# Fitting a nanobody to an Lrp/AsnC family regulator

A proline sits in an exposed strand of our target, an Lrp/AsnC family transcriptional regulator from Myxococcia, with a helix running alongside. Everything said here about structure and binding is computed, not measured.

The target: MAQRSYVLAGIEGSPDRADLARLVEQLLAIDDVAFAEPLVGQFDMLITLDTQKPLETVVKRLAEVKPLCNLVPLKANPVPPRERMHRNIEKIPLKP

The starting nanobody: EVQLVESGGGLVQAGGSLRLSCVASGITISDSSLAWYRQPPGNERDWVATIFESVIVYADSVKGRFTVSRDNAKNTLYLQMNSLEPEDTATYYCWDFFSNIWGQGTLVTVSS

Backbone model:
Amino acid sequence: MAQRSYVLAGIEGSPDRADLARLVEQLLAIDDVAFAEPLVGQFDMLITLDTQKPLETVVKRLAEVKPLCNLVPLKANPVPPRERMHRNIEKIPLKP
Amino acid sequence: EVQLVESGGGLVQAGGSLRLSCVASGITISDSSLAWYRQPPGNERDWVATIFESVIVYADSVKGRFTVSRDNAKNTLYLQMNSLEPEDTATYYCWDFFSNIWGQGTLVTVSS
């Protein structure tokens, strides 16, 4: 029922692993944040939200968290249960 | 095919204003996560702002001076830039997250 939301973020500068750990702890201290995971790729952090607040409110608070940048808010697009239950390997090849 | 075309750049004195446009085709901007980026001469691209549904978020350096909006009928994203500073000099790009397509950019030069 509730639509899950996420924020992809970049991190300014060149944080070492201790800096990342502190940032993750800072993000997890925010009540609306369910998870925060450093990434390798185009973005540096995936932030999973669990909140009753409007998405804009939470994203604006995240924008105040240094050194976050490049914020991209997202919402889940749920897949119908039939596709999850009917994972037909013969029709869709497994990823190599 | 997704295309994004920026326009509205130019030369403006410090304290002035400009309005940039990003005309999209191949996507519906109201359904997209779109962003403005800028690349100062000789530097990397810097994030300016993102719009997704009713959510608009800005980089600290432009808060209060820049405003993002869109016109769904024209499938166009706008960046209103006020109180311009020489540090705002850059090529401005719009970007669509879902397609990962960039526009060609439009140059803004702010003179002191």

Numbering is sequential along each chain. At the outset, the binder's framework residues Y37 and W47 meet the target's C69–L71 loop, CDR2 spans the helix and the strand bearing P73, and CDR3 rests on the target's L8, F43, V72 and L74. Each round makes swaps in the best binder so far, the template.

## 1. S33N and V55I

Binder S33, in CDR1, grazes target V72 and P73, while V55, in CDR2, lies against the target helix at L55, E56 and V59. What do S33N and V55I bring?

The variant ranks higher and becomes the template. N33 hydrogen-bonds to the backbone of target P73, and I55 reaches that proline while keeping its helix contacts, though binder F98 leaves target L74. Extra reach plausibly helps at either position.

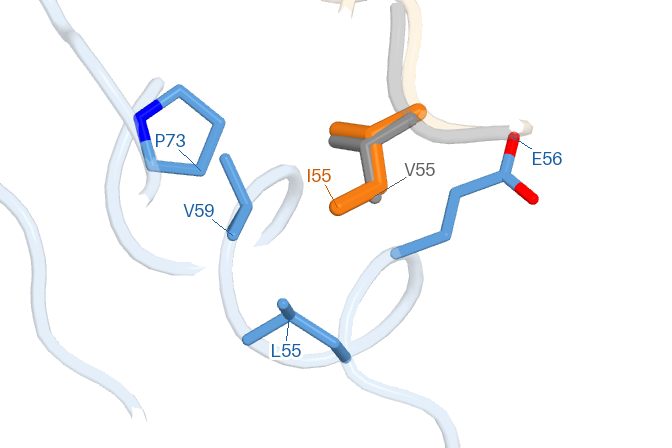
V55I beside target L55, E56, V59 and P73, with the old side chain gray, the new one orange and target residues blue. In every panel, a dashed line is a polar contact in that particular model; the text counts only contacts that most of the models share.

## 2. S54D and N100Q

Binder S54 only brushes target E56, and N100, in CDR3, only brushes target Q42. Do S54D and N100Q matter?

They give a better predicted binder, and both are kept. Q100 hydrogen-bonds to Q42, probably thanks to its longer side chain. D54 sits loosely near target E56 and K75, and the backbone of binder I56 gains a hydrogen bond to E56.

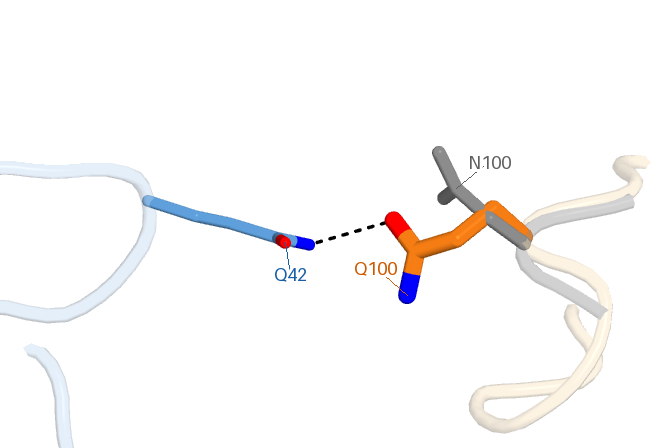
N100Q beside target Q42.

## 3. V57W and Y58T

Binder V57 nestles against target V59 and L71, and Y58 skims target A63. How do V57W and Y58T fare?

They rank far lower, so the template stands. No reliable pose emerges, but tryptophan may be too bulky for valine's place against the helix.

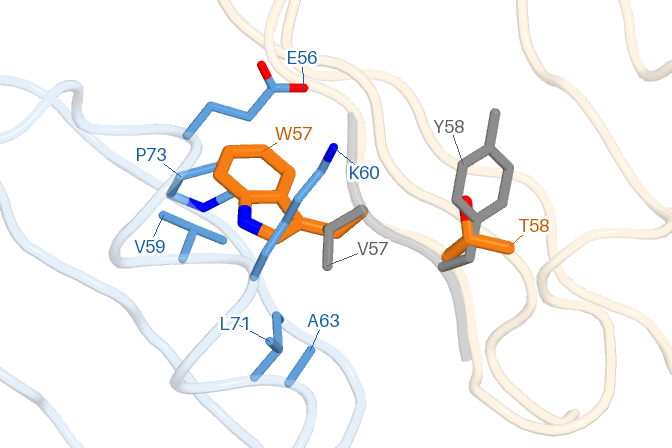
V57W and Y58T laid onto the template's pose near target V59, K60, A63 and L71.

## 4. F52L and D54S

Binder F52 covers target P73 and L74, while D54 lightly touches target E56 and K75. What follows from F52L with D54S?

Predicted binding is much poorer. L52 holds P73 but misses L74, S54 just grazes E56, and binder I56 loses its backbone hydrogen bond. Serine served at 54 in earlier templates, so suspicion falls on the lost aromatic ring.

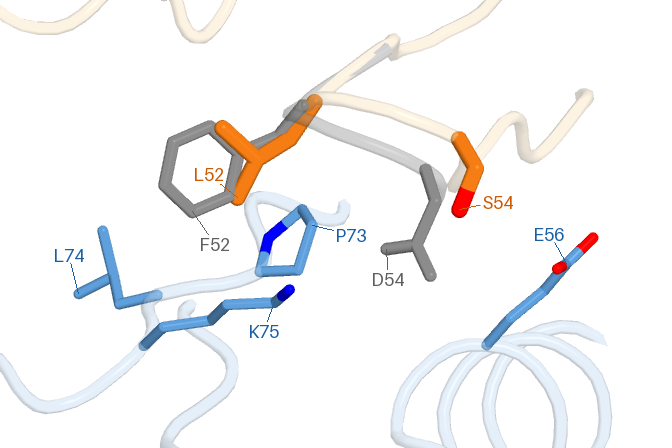
F52L and D54S with target E56, P73, L74 and K75.

## 5. N33S and Y58L

Binder N33 bonds to the backbone of target P73, and Y58 is at the fringe by target A63. Where do N33S and Y58L leave us?

They land far below the template. S33 makes no such bond, L58 finds no steady partner, and binder I56 again loses its bond to target E56. Serine is probably too short, though the swaps cannot be separated.

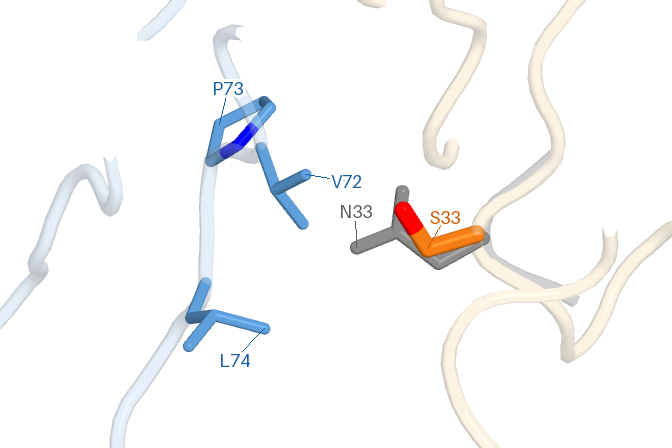
N33S near target V72, P73 and L74.

## 6. T50I and F52M

Binder T50 hydrogen-bonds to the backbone of target L71 and, like F52, leans on target P73. What about T50I with F52M?

This is a far poorer predicted binder, without a trustworthy pose. Isoleucine lacks the hydroxyl and methionine the flat ring, and either could matter.

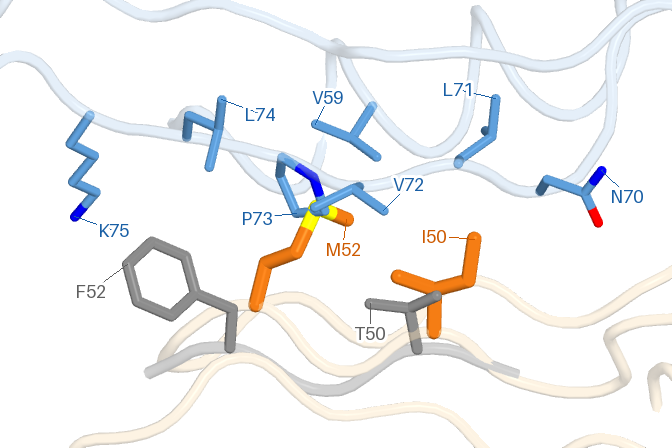
T50I and F52M laid onto the template's pose along target L71–K75.

## 7. I56H and Y58V

Binder I56 bonds to target E56 through its backbone, and Y58 still skims target A63. How do I56H and Y58V compare?

The pair ranks higher and is carried forward. H56 keeps the backbone bond and adds a side-chain hydrogen bond to E56, while V58 remains peripheral. Salt bridges appear from binder D54 to target K75 and from binder K63 to target E64. Histidine's ability to donate to a carboxylate is a plausible contributor.

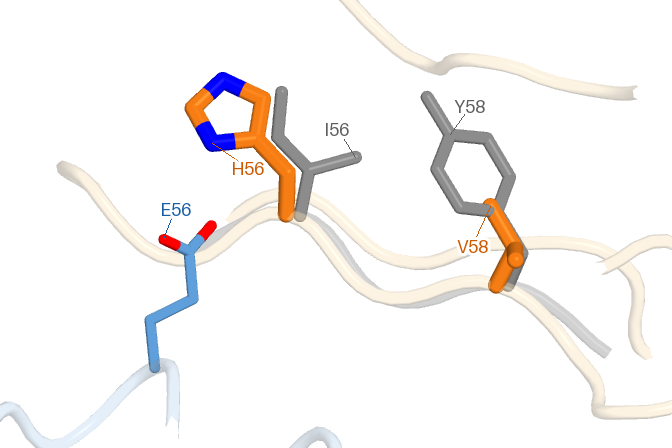
I56H and Y58V, with target E56.

## 8. I55L and V58P

Binder I55 fits among target L55, E56, V59 and P73, and V58 brushes target A63. What happens with I55L and V58P?

The design ranks lower. The new leucine touches the same residues, and P58 grazes target K60 and A63. However, the D54 salt bridge and H56 side-chain bond disappear, suggesting that leucine's branching or proline's rigidity shifts CDR2.

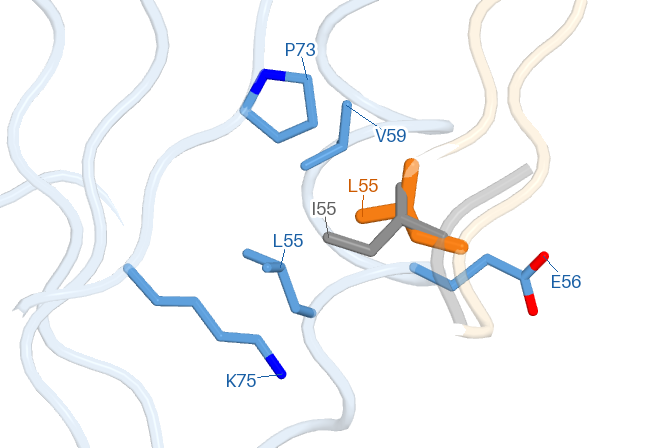
I55L among target L55, E56, V59, P73 and K75.

## 9. F52N and F97W

Binder F52 lies on target P73 and L74, and F97, in CDR3, on target L8, F43 and V72. How does the interface respond to F52N and F97W?

The ranking falls sharply, and the pose becomes uncertain. Asparagine offers little to a nonpolar surface, and tryptophan may crowd the other patch.

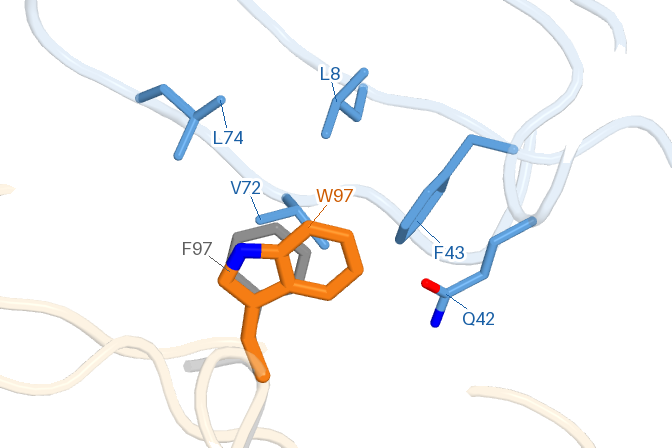
F97W laid onto the template's pose near target L8, F43 and V72.

## 10. I55V and F97H

Binder I55 spans the target's helix and P73, while F97 covers target L8, F43 and V72. What comes of I55V and F97H?

A much poorer predicted binder results. V55 keeps the same partners, but H97 retains only V72, and binder D54 and Q100 lose their polar links. Histidine is probably too small and polar for this patch.

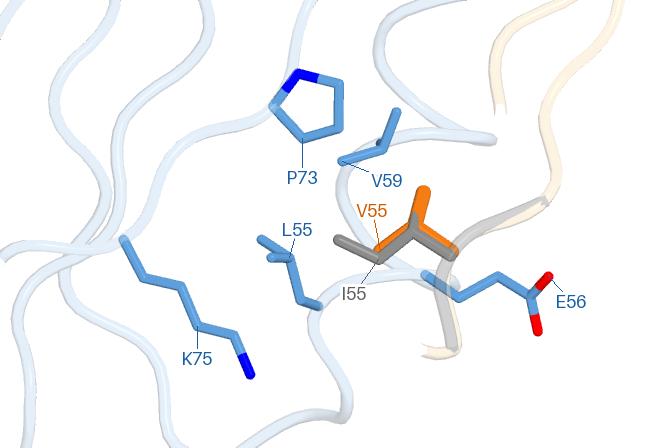
I55V among target L55, E56, V59, P73 and K75.

## 11. I55R and H56W

Binder I55 sits in largely nonpolar surroundings by target V59 and P73, and H56 bonds to target E56. Do I55R and H56W suit them?

They rank much lower, with no dependable pose. Arginine would likely bury a charge, and tryptophan may not reproduce histidine's bonding geometry.

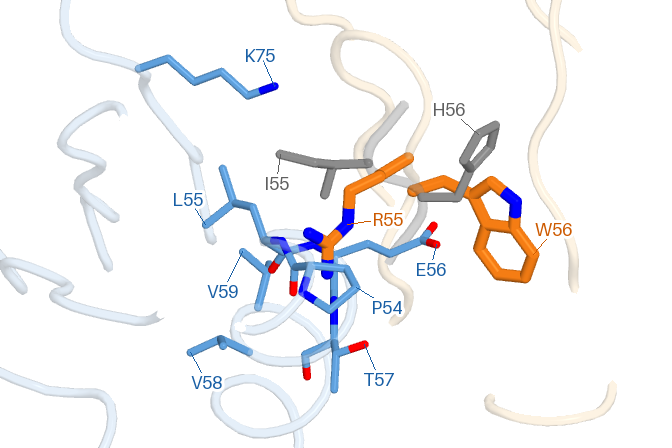
I55R and H56W laid onto the template's pose near target L55, E56 and V59.

## 12. F52V and V57E

Binder F52 rests on target P73 and L74, and V57 now on target V59 and K60. What is the effect of F52V and V57E?

Predicted binding drops steeply, and the placement is unresolved. Glutamate might seem a partner for K60, but it would also face nonpolar V59, while valine at 52 offers much less surface.

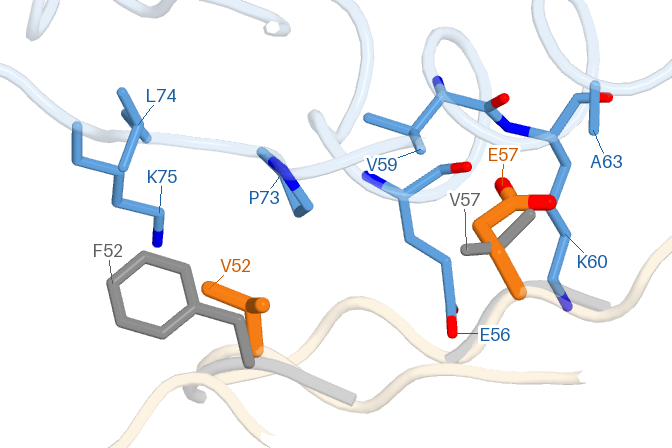
F52V and V57E laid onto the template's pose near target V59, K60, P73 and L74.

## 13. F52L and D54H

Beside binder F52 and its hold on target P73 and L74, D54 now pairs with target K75. How do F52L and D54H rank?

They come out far lower. Leucine again misses L74, H54 forms no salt bridge, and binder E53 no longer lies against K75. The grip on this end of the strand appears to loosen.

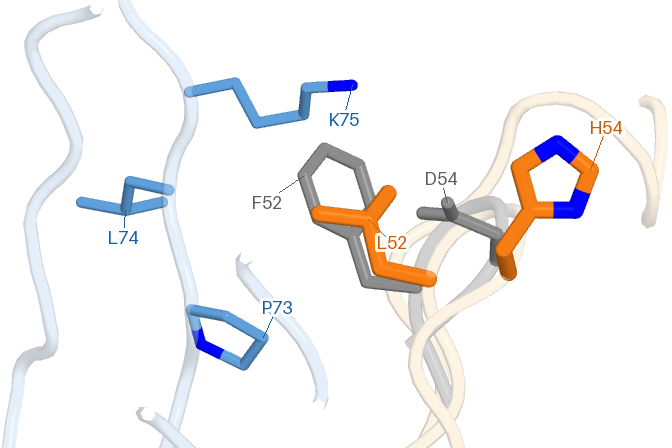
F52L and D54H with target P73, L74 and K75.

## 14. F52I and D54Y

Binder F52 and D54 together engage target P73–K75. What if the ring changes places, through F52I and D54Y?

The variant ranks well below the template, and no clear pose is found. Tyrosine removes the charge facing K75 and presumably cannot stand in for a ring at 52.

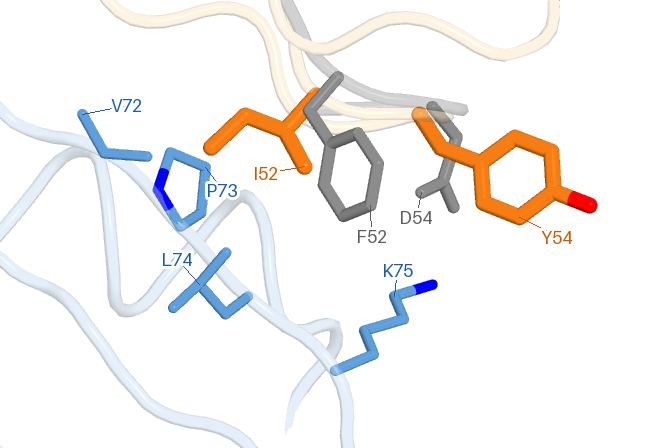
F52I and D54Y laid onto the template's pose along target V72–K75.

## 15. T50Y and F52L

Binder T50 bonds to target L71 and shares target P73 with F52. What if T50Y and F52L move the ring the other way?

Again the predicted binder is far poorer, and its pose is doubtful. Tyrosine has a hydroxyl, but probably holds it too far out to replace threonine's.

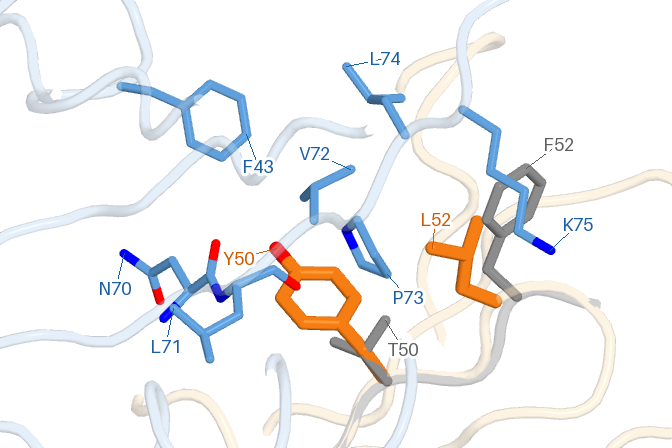
T50Y and F52L laid onto the template's pose near target L71, P73 and L74.

## 16. V58S and Q100A

Binder V58 hardly meets target A63, and Q100 hydrogen-bonds to target Q42. What do V58S and Q100A change?

The result ranks lower. S58 still grazes A63, whereas A100 makes no lasting contact, so the missing hydrogen bond is the likelier cause.

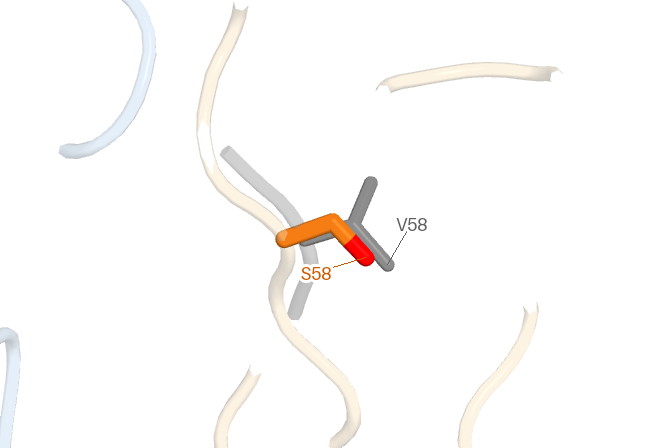
V58S, with no target residue close enough to be drawn.

## 17. T50D and F52V

Binder T50 bonds to the backbone of target L71, and F52 covers target P73 and L74. What do we get from T50D and F52V?

The ranking is much lower, and no pose is credible. Aspartate would put a charge against the proline, which the smaller valine may also cover poorly.

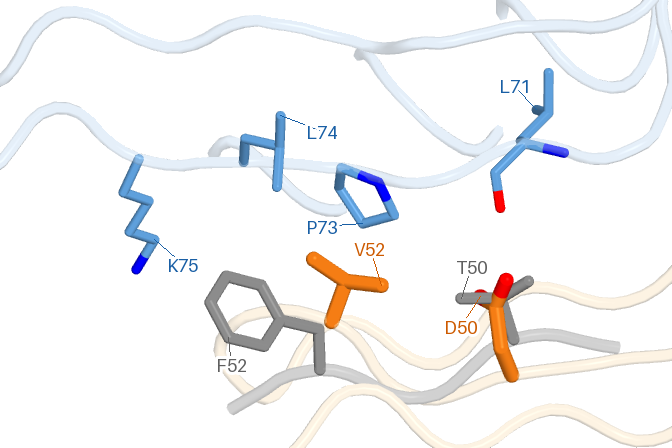
T50D and F52V laid onto the template's pose near target L71, P73 and L74.

## 18. N33D and T50S

Binder N33 and T50 bond to the target backbone at P73 and L71, respectively. How do the look-alike swaps N33D and T50S do?

They make a far poorer predicted binder, with an unsettled pose. Proline has no backbone NH, so its partner must donate to its carbonyl, which charged aspartate cannot. Serine keeps the hydroxyl but drops a methyl that may help packing.

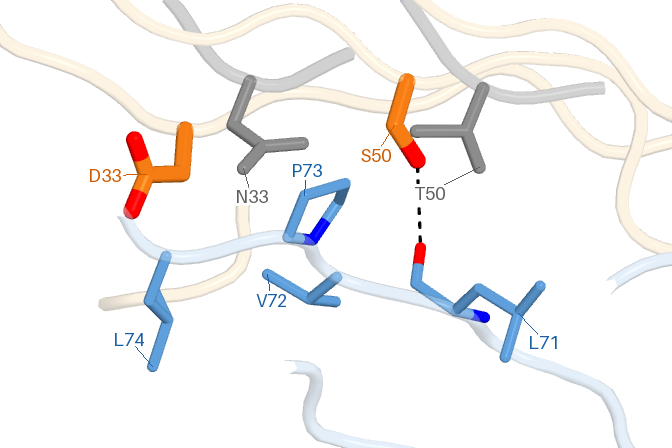
N33D and T50S near target L71–L74.

## What this target wants

The best design is the template from round 7, which carries S33N, S54D, V55I, I56H, Y58V and N100Q. It ranks far higher than the start, and its predicted interface is confident.

Its sequence: EVQLVESGGGLVQAGGSLRLSCVASGITISDSNLAWYRQPPGNERDWVATIFEDIHVVADSVKGRFTVSRDNAKNTLYLQMNSLEPEDTATYYCWDFFSQIWGQGTLVTVSS

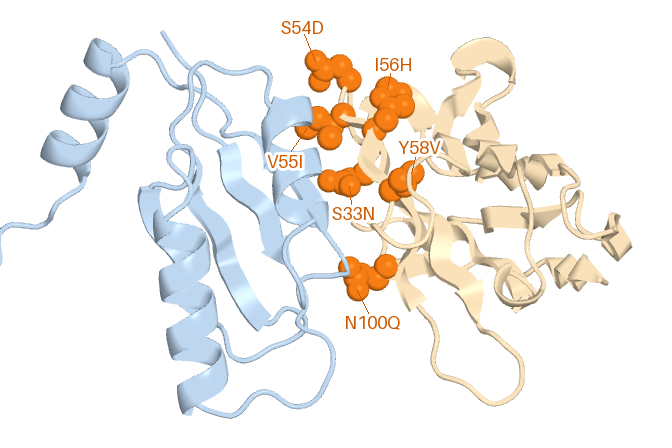
The final complex, with the target pale blue, the binder pale orange and side chains that differ from the start as orange spheres.

Because swaps came in pairs, individual preferences remain inferences. The predictions favor a nonpolar core: binder F52 over target P73 and L74, F97 on target L8, F43 and V72, and I55 and V57 against the helix. Framework Y37 and W47, never varied, hold the target's C69–L71 loop.

Around that core they favor well-placed polar groups. Binder N33 and T50 bond to the target backbone, H56 to target E56 and Q100 to target Q42, while acidic E53 and D54 face target K75. Binder position 58 makes little contact, and the contacts do not explain a preference there.

The predictions argue above all against replacing binder F52, since every variant lacking it ranks far lower. They also discourage charge at binder positions 33, 50, 55 and 57, bulkier rings at 50, 56, 57 and 97, and shortening the side chains that reach for hydrogen bonds.